# Mutating a minibinder against Duf724 domain-containing protein 6

The target is Duf724 domain-containing protein 6 from Quercus suber.

Target sequence: MASMLRRGDEVEVCSKQVGFVGSYYAATVITNIGNHSYAVRYKNLVTEEDQSQPLTEIVAADEVRPMPPKVSATGFSLYDAVDAYDNDGWWVGAISGKRGSDHYYVFFNTYGVEILYPLSRLRPHL

Starting binder: MKNKKLEFRFRSPDGGIIARGMIFYDPKKKLIEIVFEVPEEDVDEIIERIFRILNMLVRPEPKDKNDDDVEVEIYVRKFNAKR

The predicted pose of the binder on its target:
């Protein structure tokens, strides 16, 4: 019911594949394949052979969610869960520091690294 | 395909910063340049940790299988207390 996706729906793929764990990549549903799977077309990922060709993929229903509501944040507090926009997708981390009024360090537990991002590249992790 | 610049740091378990630096990626040259400061004894460890995060920094897809297409140049400023 609420999890049913249709052609044209805006979604995010949270792939379980190595290298994508902890990320969300924007896509549009092409069709329901059945058997708990969807064909999607990525907005920002392209094929290796032709970088003008959007990547398409069959994903499991539990690897895809409706596009979350856009939430504006004027700032974050230490330890807030956030997604950082990088490499054409959103990466899950936590606020671990602040530089000035508009830049934050984000700690990515999976990788053990802090990376500095401007506020404009961050969203609350829902 | 945009040039990319990231500022990063690693911490020890007790919270101290043990490495910090910049990563630059030029996708036209398929070249990653990494410039960082680290104690001499930690260089190999920090290089290994940087390689683990390359997918997050420069390549979002492991299916691409183009790891050998990207060259990495590393510029280390070592520091040690004995000087």
């Amino acid at each position: 019911m609420a999890s049913m996706l249709r052609r044209g729906d805006e979604v995010e793929v949270c792939s379980k594949q190595v290298g994508f764990v902890g990320s969300y990549y924007a896509a549009t549903v092409i069709t329901n394949i059945g058997n708990h799977s969807y064909a999607v077309r990525y907005k920002n990922l392209v094929t290796e052979e032709d970088q003008s060709q959007p990547l398409t993929e069959i994903v499991a229903a539990d690897e895809v969610r409706p596009m979350p509501p856009k939430v504006s944040a004027t700032g974050f507090s230490l330890y807030d869960a956030v997604d950082a926009y990088d490499n054409d997708g959103w990466w899950v981390g936590a606020i671990s520091g602040k530089r000035g009024s508009d830049h934050y360090y984000v700690f990515f537990n999976t990788y053990g690294v802090e990376i500095l991002y401007p506020l404009s590249r961050l969203r609350p992790h829902l | 395909m945009k040039n990319k610049k990231l500022e990063f740091r690693f911490r020890s378990p007790d919270g101290g910063i043990i490495a910090r630096g910049m990563i630059f990626y030029d996708p036209k040259k398929k070249l990653i340049e990494i410039v960082f400061e680290v104690p001499e004894e930690d260089v190999d460890e920090i290089i290994e940790r940087i390689f683990r995060i390359l997918n997050m920094l420069v390549r979002p897809e492991p299916k691409d299988k183009n790891d050998d297409d990207v060259e990495v140049e590393i510029y280390v400023r070592k520091f040690n207390a004995k000087r």

All structures and binding effects here are computed rather than measured, and may be mistaken.

## K4E and F10Y

In the binder's first strand, Lys4 forms a salt bridge with target Asp86 and a hydrogen bond with Asn87, while Phe10 rests on target Gly112 and Val113. With K4E and F10Y, predicted binding suffers.

Glu4 pairs with target Arg121 but puts a negative charge beside Asp86, a plausible cost. Tyr10 keeps the ring's contacts, although binder Arg49 loses its hydrogen bond to the Gly112 backbone.

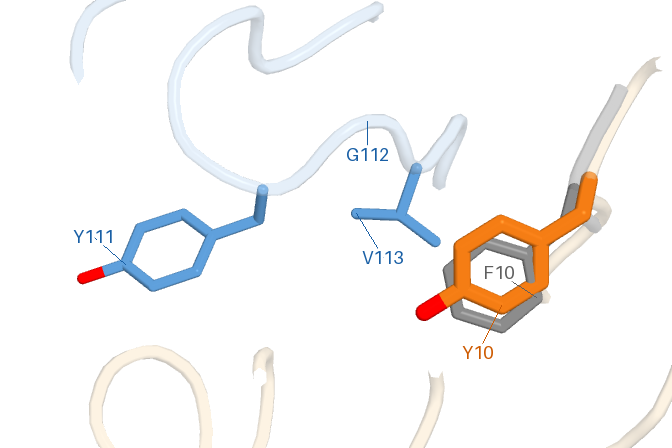
F10Y beside target Tyr111, Gly112 and Val113, with the old side chain gray, the new one orange and target residues blue. Here and below, any dashes link polar atoms that lie close in one sampled model; the text goes by what most predictions agree on, which may be fewer bonds.

## K4R and M56Q

K4R alters the partner of target Asp86. M56Q replaces a helix methionine that nestles against target Trp91, Phe108, Tyr111 and Ile115 and bonds to Asn87 through its backbone. Introducing the pair lowers predicted affinity.

Arg4 preserves the lysine's interactions, whereas Gln56 retains only Tyr111. A polar amide probably suits this hydrophobic patch poorly, even with binder Leu57 now reaching Trp91.

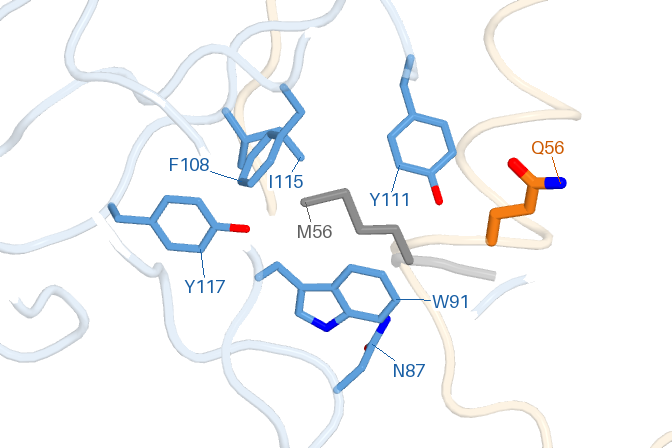
M56Q with target Asn87, Trp91, Phe108, Tyr111 and Ile115.

## R9K and M56L

Binder Arg9 lies against target Tyr105 and holds Glu114 through both a salt bridge and backbone hydrogen bonding. Introduced together, R9K and M56L are a setback for predicted binding.

Lys9 keeps both bonds but leaves Tyr105, and branched Leu56 misses target Tyr111 and Ile115. Binder Glu7 also loses its hold on target Tyr105 and Leu116. New contacts from binder Arg11 and Asn55 apparently cannot compensate.

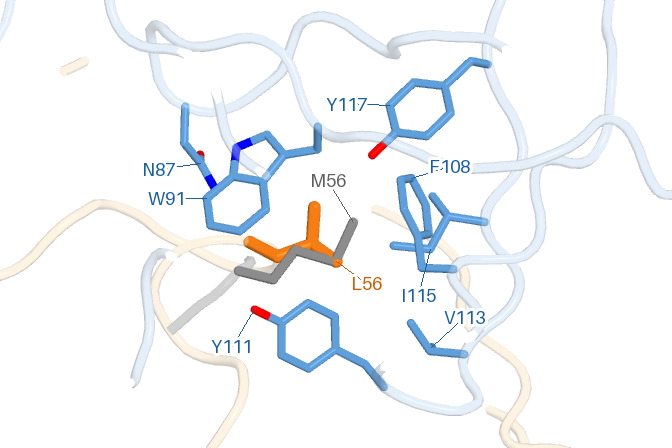
M56L with target Trp91, Phe108, Tyr111 and Ile115.

## F10V and V58A

These mutations shrink binder Phe10, which covers target Gly112 and Val113, and helix residue Val58, which only grazes target Asn87. The variant is predicted to perform worse than the parent sequence.

Val10 scarcely reaches the ring's partners, and binder Ile53 slips off target Tyr111. Ala58 remains peripheral, so reduced packing around position 10 is the likelier cause.

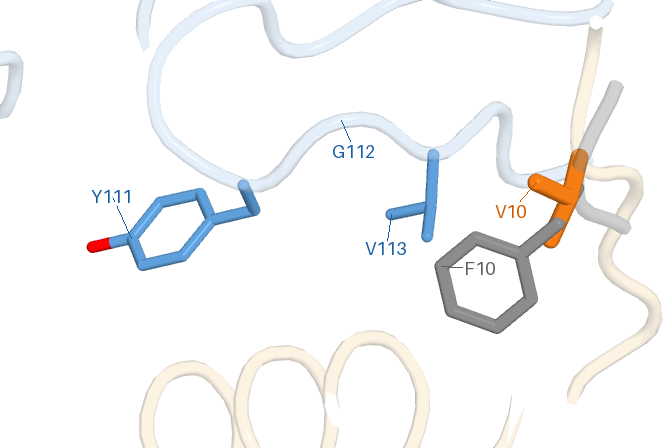
F10V beside target Tyr111, Gly112 and Val113.

## R11Q and P60A

Binder Arg11 forms another salt bridge with target Glu114, and Pro60, in a loop, sits against target Phe20, Tyr25 and Leu45. In brief, the prediction for R11Q with P60A is much worse.

The variant has no reliable docked arrangement. Losing the charge, the proline's packing and rigidity, or both could be responsible.

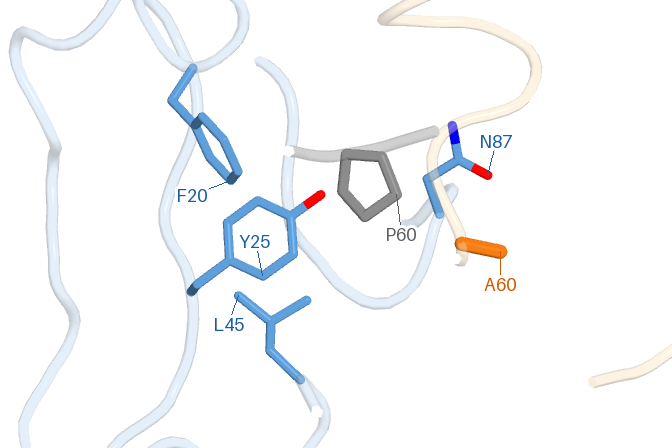
P60A, overlaid on the parent's pose, with target Phe20, Tyr25 and Leu45.

## M56Y and V58L

Both mutations enlarge binder helix residues: Met56 in the hydrophobic patch and Val58 at the fringe of target Asn87. With M56Y and V58L, the binder is expected to bind about as before.

Tyr56 keeps target Tyr111 and trades its other partners for Val18 and Gly19, which may offset the loss. Leu58 hardly touches the target. The starting design remains the parent sequence.

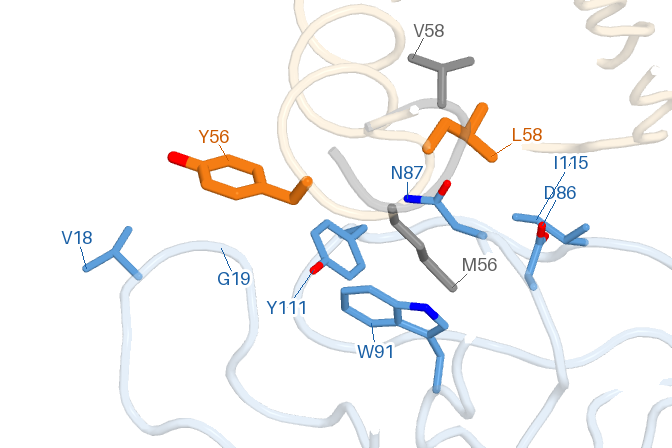
M56Y and V58L with target Val18, Gly19, Asn87, Trp91 and Tyr111.

## R9T and P62S

R9T shortens the binder side chain that spans target Tyr105 and Glu114, while P62S changes a loop residue with no stable target contact. Predicted binding suffers.

The variant cannot be placed on the target with confidence. Threonine favors strands but may be too short to replace arginine's packing, and a looser loop could also contribute.

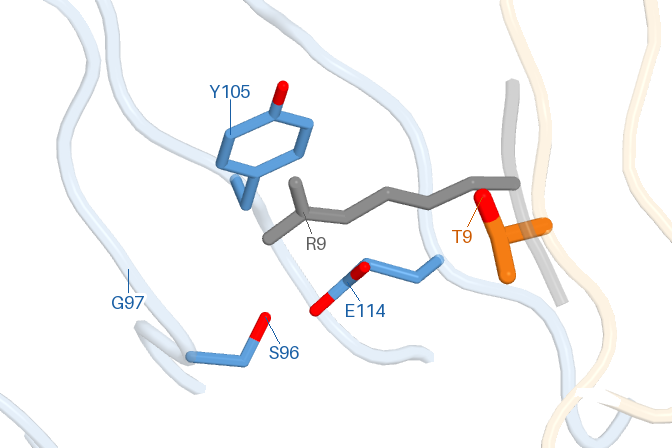
R9T near target Tyr105 and Glu114.

## E7N and R9L

Binder Glu7 forms a salt bridge with target Arg99, a hydrogen bond with Tyr105 and a backbone pairing with Leu116. Introducing E7N together with R9L, at the partner of target Glu114, sharply lowers predicted affinity.

No dependable pose emerges. The mutations remove two charges that complement the target, which may undermine the strand pairing.

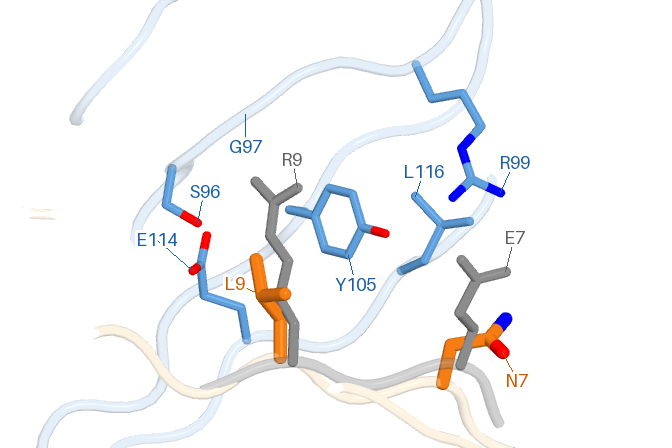
E7N and R9L, overlaid on the parent's pose, with target Arg99, Tyr105, Glu114 and Leu116.

## R9Y and F10Y

Tyrosines replace binder Arg9, which faces target Tyr105 and Glu114, and Phe10, which faces Gly112 and Val113. Together they are a major setback for predicted binding.

The pose is again uncertain. Since Tyr10 kept its packing earlier, suspicion falls on Tyr9, whose rigid ring may fit badly where a flexible chain lay.

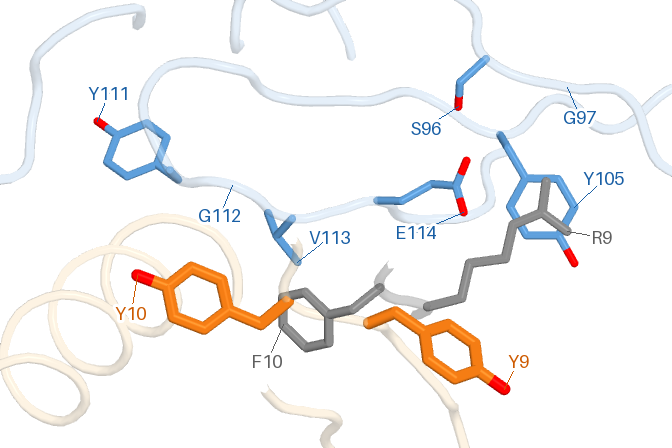
R9Y and F10Y with target Tyr105, Gly112, Val113 and Glu114.

## F10Y and P39V

F10Y adds a hydroxyl to the ring over target Gly112 and Val113, and P39V changes a binder loop residue without lasting target contacts. This variant is predicted to outperform the parent sequence, and both mutations are carried forward.

Tyr10 packs as phenylalanine did, Val39 stays off the target, and binder Arg49 again loses its bond to Gly112. The contacts do not explain the gain. The result does suggest that K4E was the liability in the first variant.

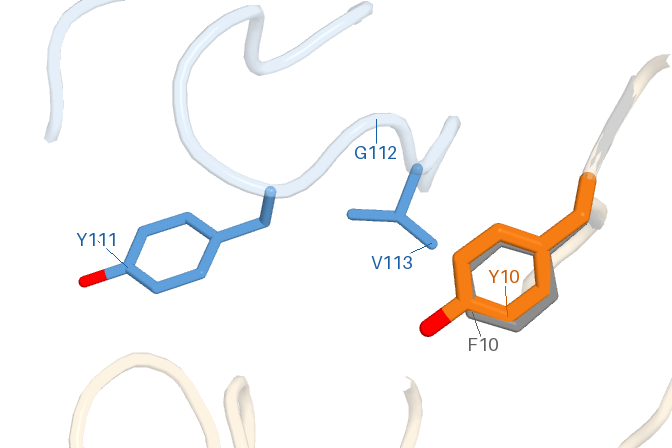
F10Y beside target Tyr111, Gly112 and Val113.

## R11H and R52M

R11H changes a salt-bridge partner of target Glu114, and R52M changes a helix residue that brushes target Thr110 and Tyr111. In a word, the predicted result is worse.

His11 still touches Glu114 and hydrogen bonds to it, while Met52 stays marginal. Histidine is mostly uncharged, so the lost ion pair may matter, despite a new one between binder Lys63 and target Glu57.

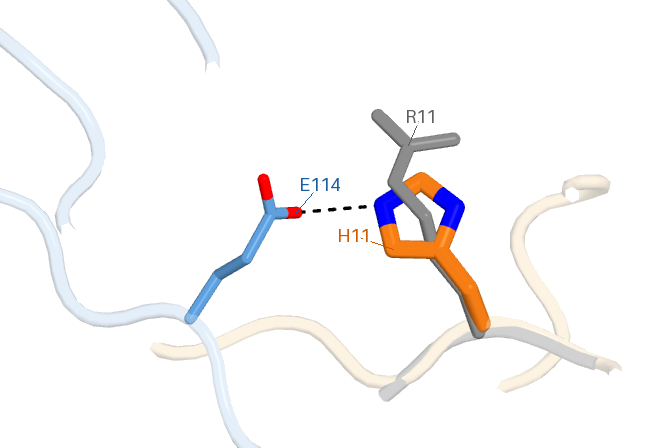
R11H with target Glu114.

## I53L and V58F

In the binder's helix, Ile53 leans on target Tyr111 and Val113, and Val58 skims Asn87. With I53L and V58F, the binder is expected to bind more readily, and this becomes the parent sequence.

The pose shifts. Leu53 additionally reaches target Ile115, binder Phe8 settles on Val113, and binder Lys63 pairs with target Glu57. Phe58 makes little contact. Snugger hydrophobic packing is a reasonable explanation, though neither mutation is tested alone.

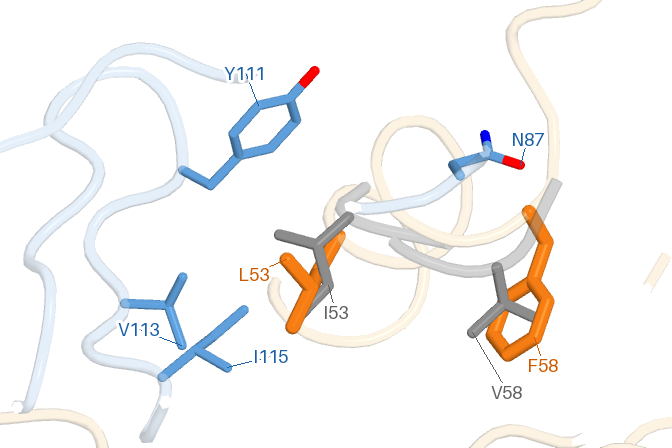
I53L and V58F with target Asn87, Tyr111, Val113 and Ile115.

## R9M and E61Q

R9M removes the charge from the binder residue on target Tyr105 and Glu114. E61Q neutralizes a loop residue lightly touching target Phe20 and Val46. Predicted binding is essentially unaffected, and neither is kept.

Met9 preserves the packing and backbone pairing without a salt bridge, and Gln61 meets target Gly19. Shape may matter more than charge at position 9.

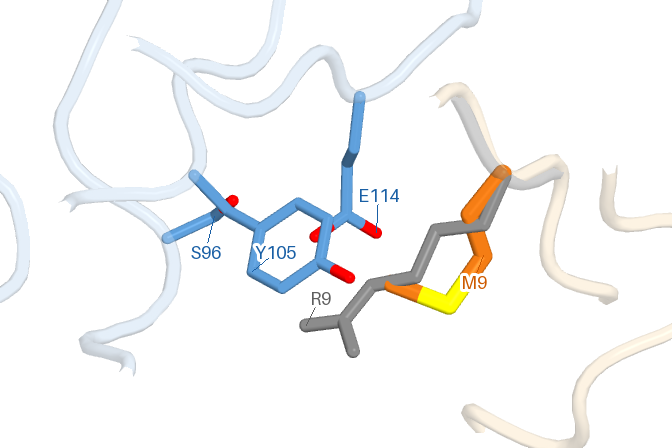
R9M with target Ser96, Tyr105 and Glu114.

## R52K and P60V

Binder Arg52 barely reaches target Tyr111, and Pro60 now rests on target Phe20 and Asn87. Introducing R52K and P60V leaves predicted affinity about level, so the parent sequence stands.

Lys52 is equally peripheral, Val60 makes no persistent contact, and binder Lys63 parts from target Glu57. These loop contacts appear dispensable in this parent.

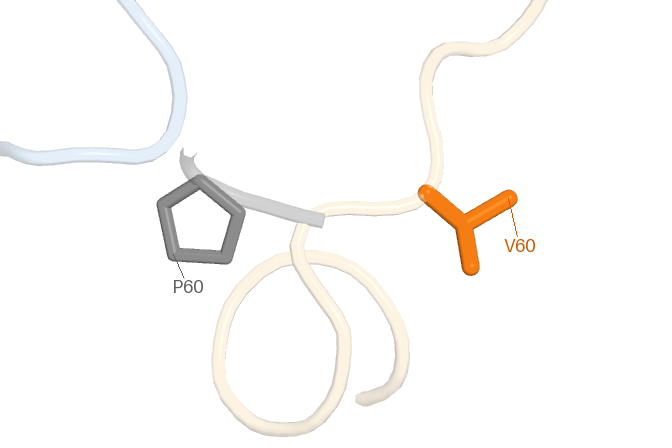
P60V, with the old binder overlaid on the new pose and no target residue near enough to draw.

## R9N and K63T

These mutations shorten binder Arg9, on target Tyr105 and Glu114, and loop residue Lys63, which contacts target Gln17 and Glu57. Together they are a setback for predicted binding.

Asn9 hydrogen bonds to Glu114 but falls short of Tyr105, and Thr63 loses touch with the target. The Glu57 bridge seemed expendable in the previous variant, which points toward the missing Tyr105 packing.

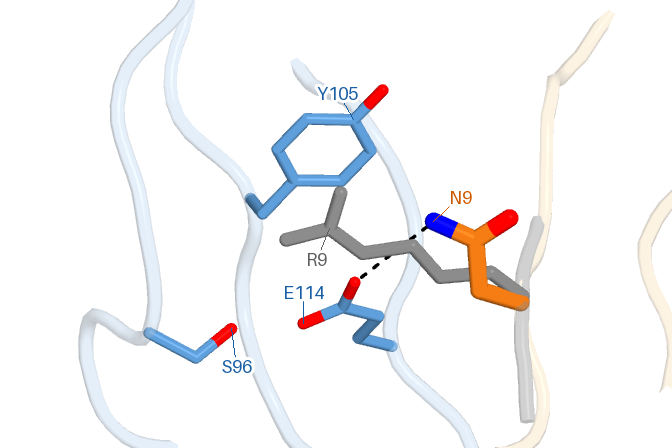
R9N with target Ser96, Tyr105 and Glu114.

## R9Q and P60W

R9Q puts a longer amide at the site facing target Tyr105 and Glu114, and P60W replaces the proline on target Phe20 and Asn87. The variant is predicted to perform better than the parent sequence, and both mutations are kept.

Gln9 reaches Tyr105 and hydrogen bonds to Glu114. Trp60 has no stable contact, but the pose shifts and binder Arg59 gains hydrogen bonds to target Tyr25 and Asn87. These may outweigh the contacts lost from binder Glu7 to Tyr105, Leu53 to Tyr111 and Lys63 to Glu57.

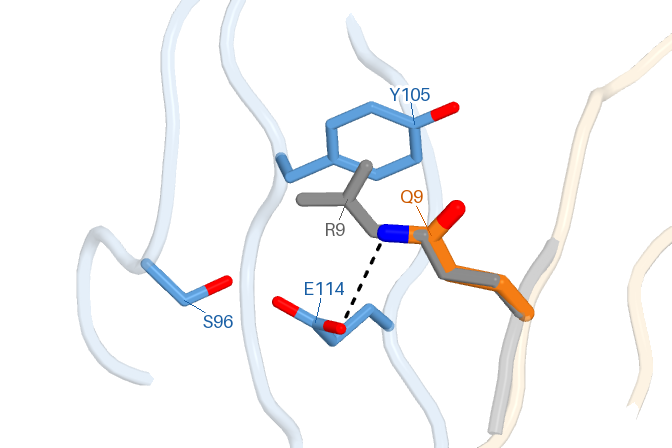
R9Q with target Ser96, Tyr105 and Glu114.

## Q9R and N66D

Q9R restores arginine where binder Gln9 meets target Tyr105 and Glu114, and N66D changes a loop residue with no regular target partner. In a word, the prediction is neutral, and the parent sequence stays.

The Glu114 salt bridge returns, as does binder Glu7's bond to Tyr105, while Asp66 stays unengaged. Arginine and glutamine seem interchangeable here, hinting that the preceding gain owes more to P60W.

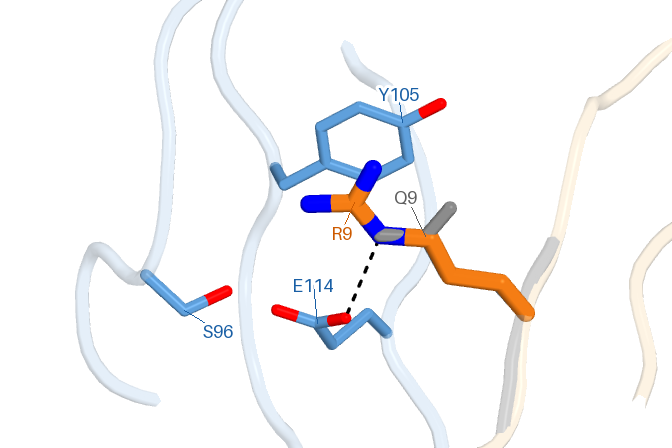
Q9R with target Ser96, Tyr105 and Glu114.

## Q9R and R59P

The same reversion beside target Glu114 now accompanies R59P. Binder Arg59 lies on target Phe20 and hydrogen bonds to Tyr25 and Asn87. This variant is expected to bind less readily.

Arg9 regains its salt bridge, but Pro59 merely rests against Asn87. Proline cannot donate hydrogen bonds and constrains the backbone, making it the probable cause.

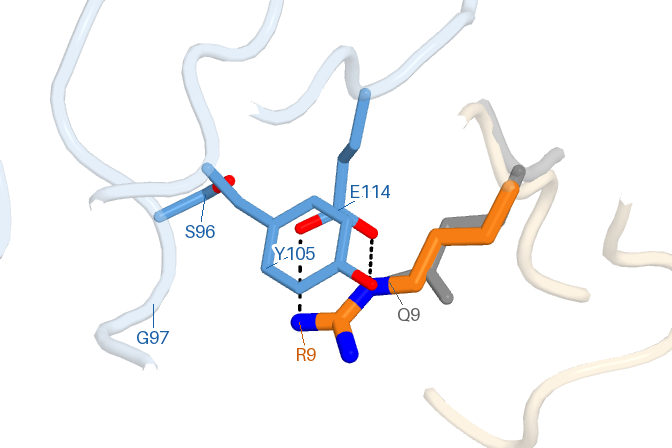
Q9R with target Tyr105 and Glu114.

## Q9R and M56Y

Here Q9R, facing target Tyr105 and Glu114, joins a mutation of binder Met56, which touches target Trp91, Phe108 and Tyr111 and bonds to Asn87. Predicted binding suffers greatly.

Arg9 makes its usual contacts, but Tyr56 loses Phe108 and the Asn87 bond. Binder Phe8 also leaves target Val113, and Arg59 releases Tyr25. M56Y was tolerated alongside V58L in the starting design, so the remodelled interface may have less room for its ring.

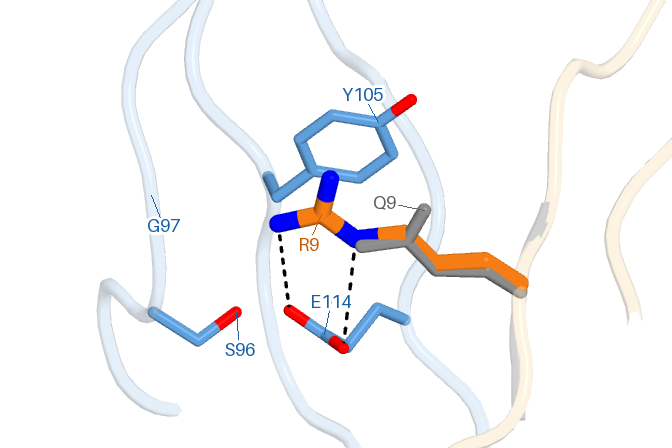
Q9R with target Tyr105 and Glu114.

## What the target wants

The best design is the variant that introduced R9Q and P60W, which also carries F10Y, P39V, I53L and V58F. It is predicted to bind far better than the starting design, with a confidently modelled interface.

Final binder: MKNKKLEFQYRSPDGGIIARGMIFYDPKKKLIEIVFEVVEEDVDEIIERIFRLLNMLFRWEPKDKNDDDVEVEIYVRKFNAKR

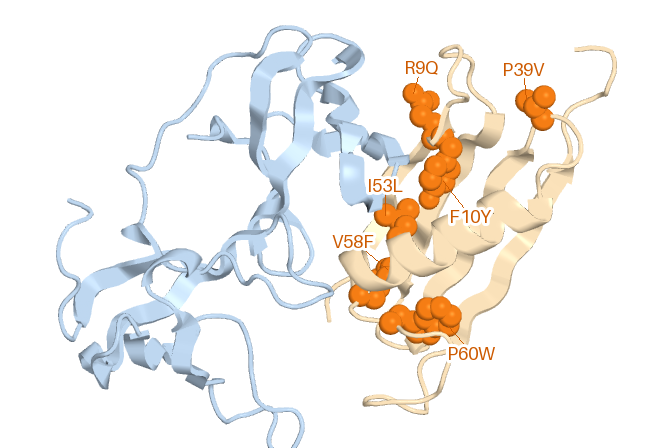
The final complex, with the target pale blue, the binder pale orange and side chains that differ from the start as orange spheres.

The predictions favor a binder strand paired with target Glu114 and Leu116 and lined with complementary charges: a positive residue at position 4 for Asp86, glutamate at 7 for Arg99 and arginine at 11 for Glu114. Position 9 suits a long, flexible side chain that reaches target Tyr105, such as glutamine, arginine or methionine. Position 10 suits an aromatic ring over target Gly112 and Val113.

On the binder's helix, they favor leucine at 53 against target Val113 and methionine at 56 against Trp91, Phe108 and Tyr111. In the following loop, Arg59 supplies hydrogen bonds to target Tyr25 and Asn87. Val39, Phe58 and Trp60 arrive in improved variants but make little or no contact, so any benefit from them is probably indirect.

The predictions discourage an acid at 4, loss of charge at 7 or 11, short, branched or aromatic residues at 9, a small residue at 10, replacement of Met56 and proline at 59. Because every variant changes two residues, each of these preferences is an inference.